# A minibinder for a PadR-family regulator

The binder covers a mostly helical surface, edged by loops, on a PadR-family transcriptional regulator from Exiguobacterium. Aromatic and other nonpolar side chains lie there among charged ones. All structures and binding effects described here are computed, and none has been measured.

Target sequence: MPRNDTIELGELTDSMFYILLALTEPRHGYLIMQFVEELTAGRMQIGPASMYTIIKKLVAAGLIHPLDGDGKKKSYLITDAGRDLLRDDVKRRQAIVEDARFILEGEGHV

Starting binder, 71 residues: SNPNVTEEQIQDMRELVDFLESQVEDARPKVSRAVYREMRSKLRQLRRYIRERDAAEHSRVSRELWKLLKQ

The binder's first helix runs past the target's Tyr52 and Tyr30, while its third lies against Pro48, Met33 and Glu37. Each variant is built from and compared with the reference, meaning the best design so far. All changes are in the binder.

## The first helix and its neighbors

What happens when E15D and F19Y in the first helix join S62Y and R63E in the third? The combination is predicted to be very harmful. In the reference, Glu15 bonds to the target's Tyr52 and Lys56, and Phe19 rests against its Met51, Tyr52 and Ile55. A shorter acid and a more polar ring may fit poorly there, but the variant has no reliable placement, so the cause stays open.

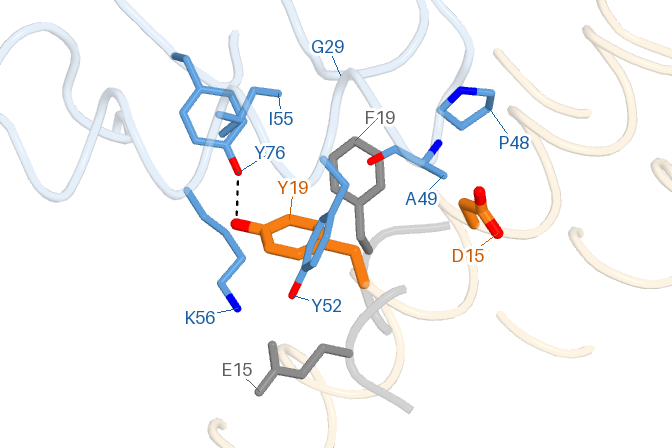
F19Y and E15D near the target's Tyr52, Ile55 and Lys56, with old side chains gray, new ones orange and target residues blue. In every panel, a dashed line is a polar contact in that particular model; the text follows the consensus of the predictions, so the two can differ.

How does S22E, in the first helix, fare alone? Predicted affinity increases. Ser22 only grazes the target's Lys72, whereas glutamate forms a salt bridge with its Lys74. A long, negative side chain plausibly suits this lysine-rich loop. The variant becomes the reference.

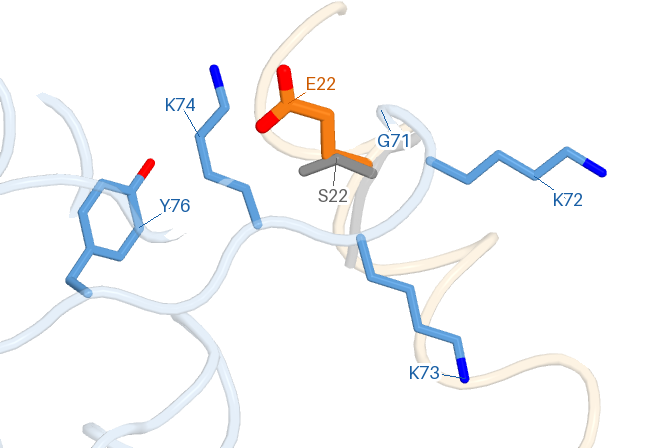
S22E beside the target's Lys72, Lys73 and Lys74.

What about the next position, with Q23D? It is computed to be strongly unfavorable. Gln23 hydrogen-bonds to the backbone of the target's Gly29 and Tyr30. Aspartate keeps the Tyr30 bond but trades Gly29 for His28, and despite gains elsewhere, the binder's Ala27 and Lys70 lose contacts. Glutamine's reach and its ability to donate hydrogen bonds probably matter here.

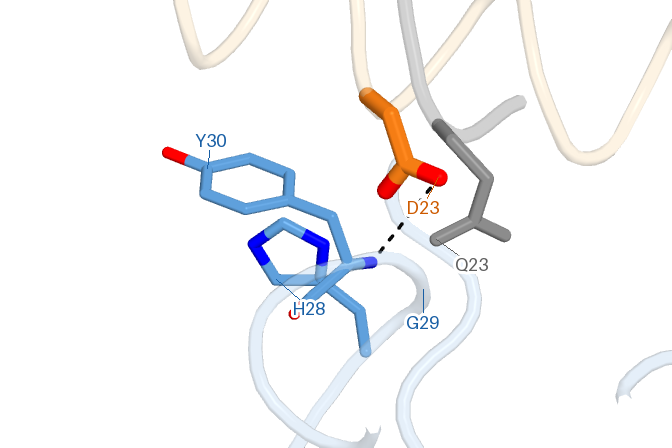
Q23D with the target's His28, Gly29 and Tyr30.

What follows from E15D, F19K, K30F and R63Y together? The variant is far inferior by the score, and its position on the target is uncertain. Lys19 would bring a charge to the target's nonpolar Met51 and Ile55, and Phe30 cannot keep the hydrogen bond from Lys30 to the target's Tyr30. Either could be costly, though neither is tested alone.

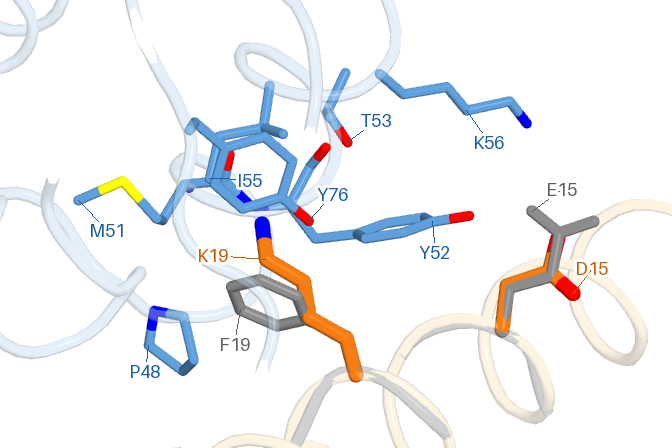
F19K and E15D, overlaid on the reference pose, near the target's Met51, Tyr52 and Lys56.

## Around the target's Tyr30 and Glu37

How do L20I, E25Y, R63Q and K70R perform as a set? Predicted affinity decreases sharply. Lys70, in the third helix, forms a salt bridge with the target's Glu37 and a backbone hydrogen bond with Gln34; arginine gives up both and turns to Gln45. Ile20 gains contact with the target's Pro48 as Gln63 withdraws, and Tyr25 makes no lasting contact. The binder's residues 26, 27 and 30 also lose interactions with the target's Tyr30, so the cost may be spread widely.

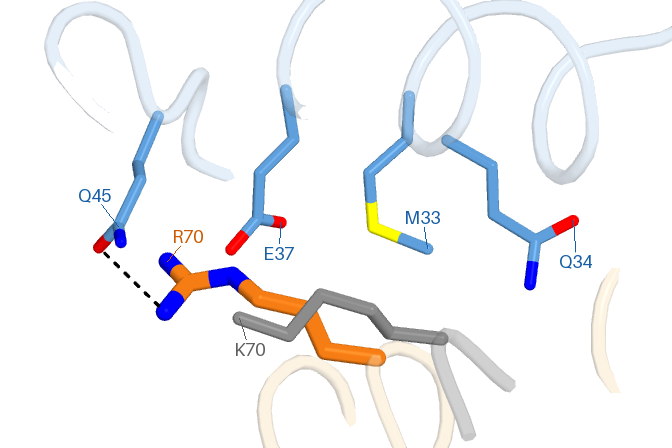
K70R among the target's Met33, Gln34, Glu37 and Gln45.

What is the effect of pairing E22S with K70L? The pair is predicted to be harmful. Ser22 gives up the salt bridge to the target's Lys74. Leu70 still lies against the target's Met33 but loses Glu37 and Gln34. Both changes remove a charge pairing, and their shares cannot be separated.

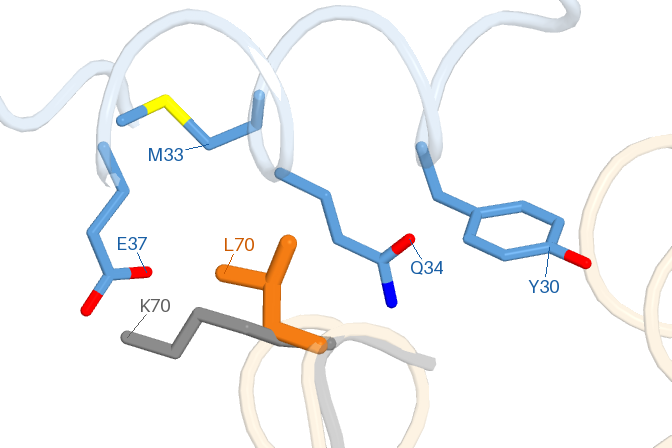
K70L with the target's Met33, Gln34 and Glu37.

Where do K30Q and S62N leave the design? They are computed to be highly unfavorable, and the model cannot place the binder with confidence. Lys30 hydrogen-bonds to the target's Tyr30 in the reference, while Ser62 merely brushes Pro48. These modest contacts do not explain so large a drop.

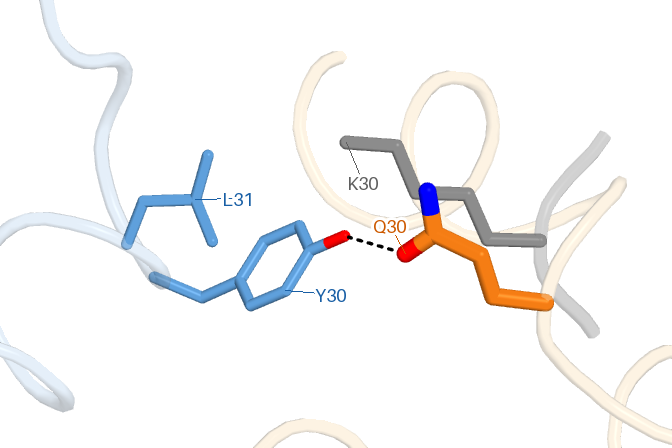
K30Q near the target's Tyr30 and Leu31.

## Along the first helix

What comes of F19L, E25D, D26E and A27H, all in the first helix? Predicted affinity decreases steeply, and no dependable complex emerges. Leucine offers the target's Met51, Tyr52 and Ile55 less surface than Phe19 does. Histidine might crowd the target's Tyr30, which Ala27 touches, and Glu26 might disturb the bonds Asp26 makes to His28 and Tyr30. These remain guesses.

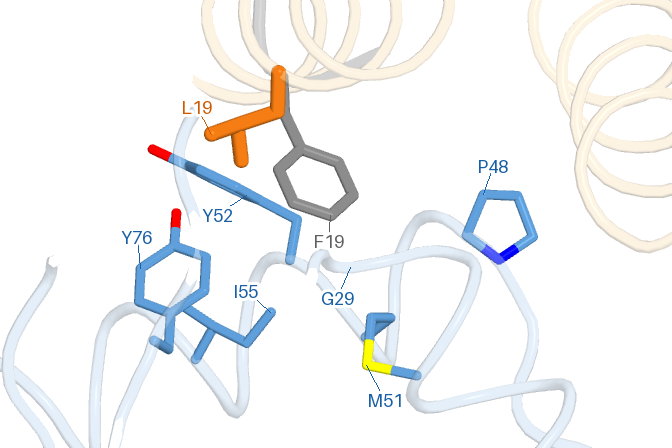
F19L, overlaid on the reference pose, near the target's Met51, Tyr52 and Ile55.

How does the same helix respond to D12E and F19W? This variant is superior by the score. Trp19 keeps phenylalanine's contacts with the target's Met51, Tyr52 and Ile55, extends to Gly29 and hydrogen-bonds to Tyr76. Elsewhere, Leu16 gains the target's Tyr52, and Leu69 makes a backbone hydrogen bond with Gln34. Position 12 has no persistent contact before or after, so the larger ring with its NH donor is the likelier cause, though it is not isolated. Both changes enter the reference.

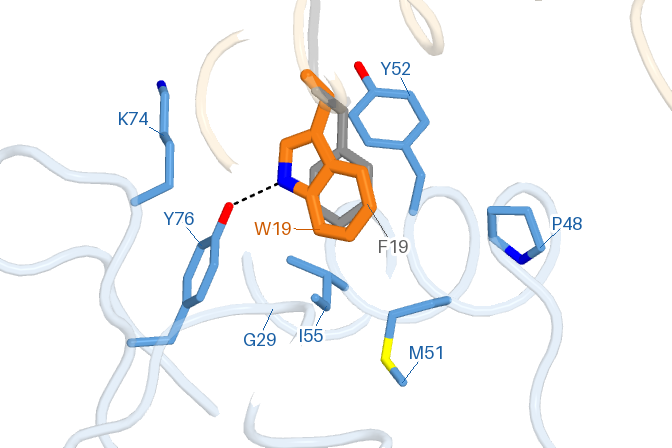
F19W among the target's Gly29, Met51, Tyr52, Ile55 and Tyr76.

What does D26A do by itself? It is predicted to be harmless, leaving the design about level. Alanine stays against the target's His28 but lacks aspartate's hydrogen bond to it and the contact with Lys73. Those interactions seem to add little, perhaps because water competes for them. The reference is unchanged.

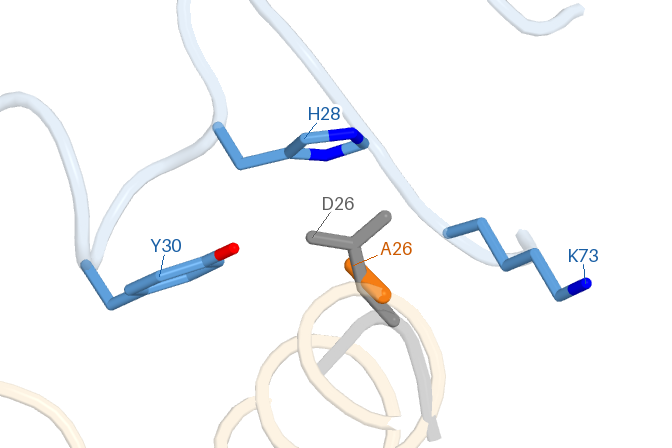
D26A with the target's His28, Tyr30 and Lys73.

## The second helix and the target's Pro48

Does V35L, in the second helix, make a difference? Predicted affinity stays about the same. Neither valine nor leucine engages the target consistently, which probably explains the tolerance. The change is not kept.

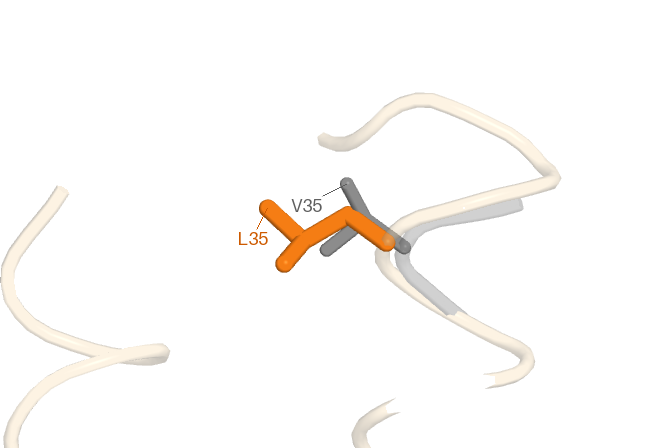
V35L, with no target residue near enough to draw.

And L16I, back in the first helix? It is predicted to be very harmful. Leu16 touches the target's Pro48, Ala49 and Tyr52. Isoleucine loses Pro48, while Glu12 gains a hydrogen bond to the target's Thr53. Isoleucine branches closer to the backbone and favors helices less, so shape may matter more here than hydrophobicity.

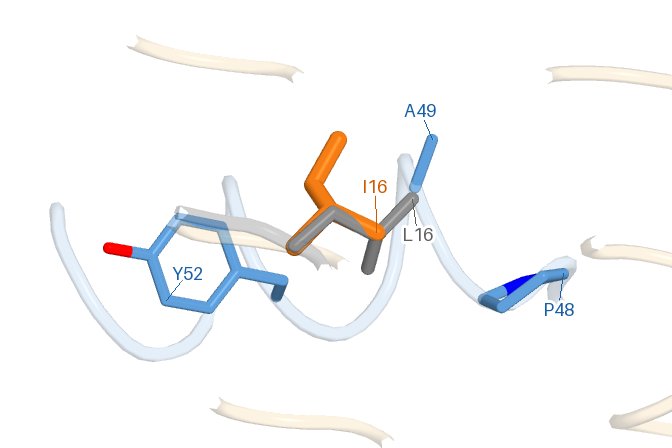
L16I against the target's Pro48, Ala49 and Tyr52.

What results from combining E8R, D26A, V61T and R63K? The set is predicted to be helpful. Ala26 touches the target's His28 and Lys73 without a hydrogen bond, Lys63 takes over arginine's place against Pro48, and positions 8 and 61 remain out of regular contact. These contacts do not account for the gain, and D26A alone was neutral. Leu16 even loses Pro48, so that loss by itself is unlikely to explain the L16I result. All four changes pass into the reference.

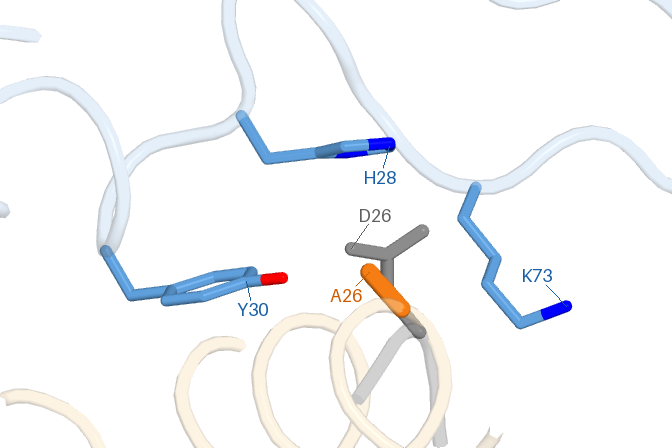
D26A beside the target's His28, Tyr30 and Lys73.

## Around the target's Tyr52 and lysine loop

What if W19F, E22S, A26D and T61V restore four starting residues? The result is far inferior by the score. Phe19 lacks tryptophan's contact with the target's Gly29 and its bond to Tyr76, and Leu16 shifts from Tyr52 to Pro48. Asp26 regains its bond to the target's His28, while position 22 makes only faint contact either way. Losing tryptophan is the likeliest cause, although other changes accompany it.

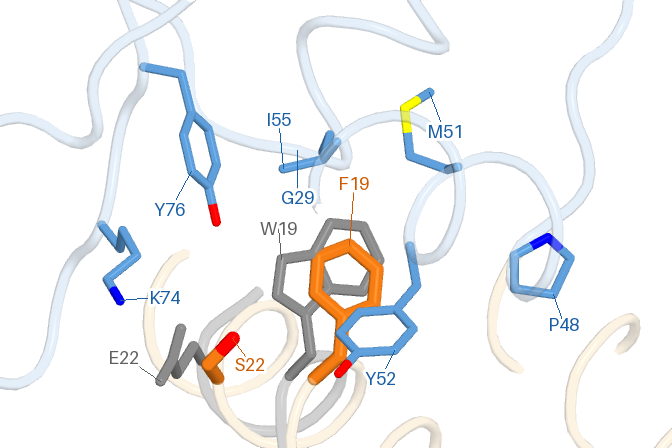
W19F and E22S near the target's Met51, Tyr52, Lys74 and Tyr76.

How do E15Y, L16V, A27L and K63A work together? They are computed to be strongly unfavorable. Tyr15 lies against the target's Tyr52 but loses glutamate's hydrogen bond to it and the salt bridge to Lys56, which now pairs with the binder's Glu12. Val16 and Leu27 keep their partners, while Ala63 hardly reaches the target's Pro48. Gln23 and Leu69 also lose contacts, so no single change can be blamed.

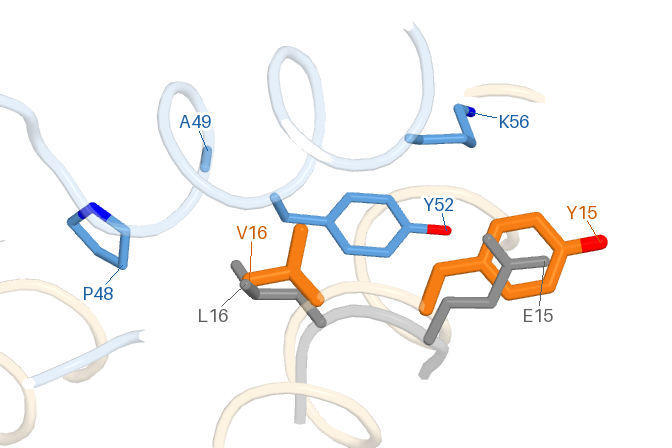
L16V and E15Y with the target's Ala49, Tyr52 and Lys56.

What does E22S alone do at this stage? It is computed to be roughly neutral. In this reference, Glu22 only skims the target's Lys73 and Lys74, with no salt bridge left to lose. Serine touches Lys74, and Gln23 gains a hydrogen bond to that residue's backbone. Glutamate's earlier benefit thus seems to depend on its surroundings. The reference keeps Glu22.

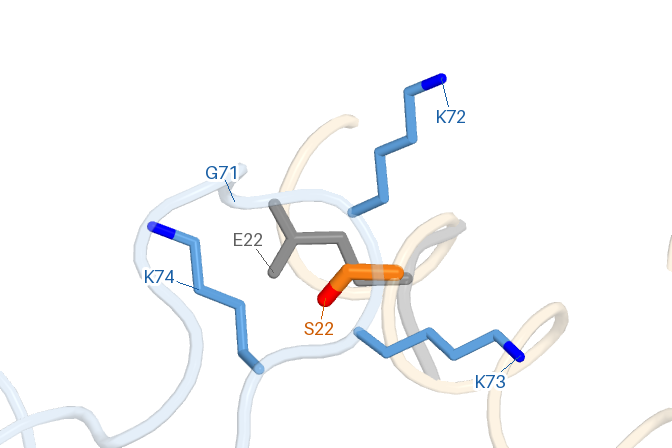
E22S beside the target's Lys72, Lys73 and Lys74.

## The flanks of the interface and the third helix

What happens with E15M and S62K? Predicted affinity decreases greatly, and the binding arrangement becomes uncertain. Methionine cannot reproduce the polar bonds from Glu15 to the target's Tyr52 and Lys56, and Lys62 adds bulk and charge near its Pro48. Either change could be responsible.

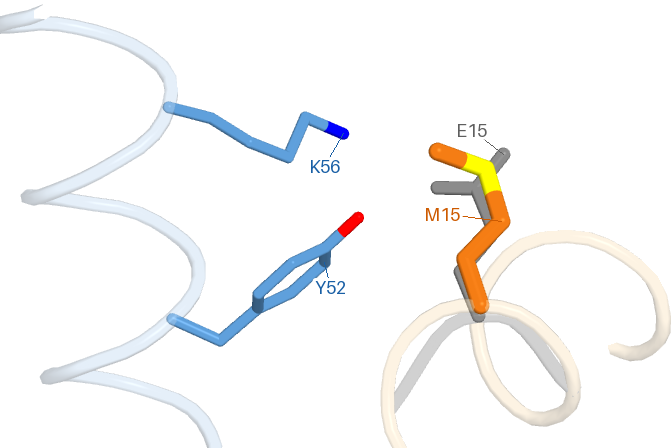
E15M, overlaid on the reference pose, near the target's Tyr52 and Lys56.

How does the design respond to A27Y and W66I? The pair is predicted to be severely harmful, with no trustworthy placement on the target. Trp66 spans the target's Tyr30, Met33, Gly47, Pro48 and Met51 and hydrogen-bonds to the Ile46 backbone. Isoleucine is much smaller and has no side-chain donor. Tyr27 may also crowd the target's Tyr30, so the two effects remain entangled.

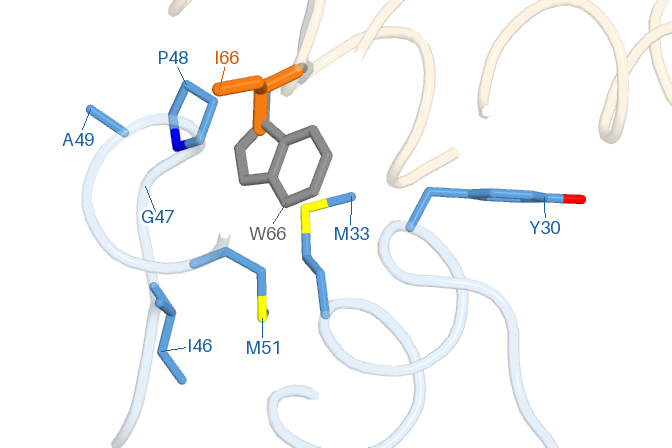
W66I, overlaid on the reference pose, among the target's Tyr30, Met33, Ile46, Pro48 and Met51.

## What the target wants

The best design carries E8R, D12E, F19W, S22E, D26A, V61T and R63K. It is far superior to the start by the score, and its interface is predicted with confidence.

Final binder: SNPNVTERQIQEMRELVDWLEEQVEAARPKVSRAVYREMRSKLRQLRRYIRERDAAEHSRTSKELWKLLKQ

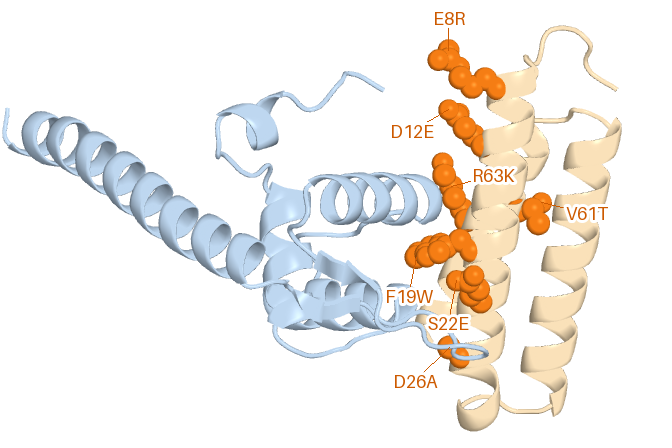
The final complex, with the target pale blue, the binder pale orange and side chains that differ from the start as orange spheres.

The predictions favor tryptophan at binder positions 19 and 66, each covering nonpolar surface and making a hydrogen bond, to the target's Tyr76 and Ile46 backbone respectively. They also favor Glu15 facing the target's Tyr52 and Lys56, and Lys70 facing its Glu37. Support for these four comes from contacts and combined changes. Single changes give more direct support to Gln23 over aspartate, at the backbone of the target's Gly29 and Tyr30, and to Leu16 over isoleucine, at its Ala49 and Tyr52.

Around these, the preferred design has a small Ala27 and a nonpolar Leu69 against the target's Tyr30, and a long Lys63 against its Pro48. Binder positions 22, 26 and 35 look more forgiving, although glutamate at 22 is predicted to help when it pairs with the target's Lys74.

The predictions argue against shrinking either tryptophan, shortening Gln23, branching position 16 near the backbone, or replacing Glu15 or Lys70. More tentatively, they discourage larger side chains at 27 and 62, which appear only alongside other changes.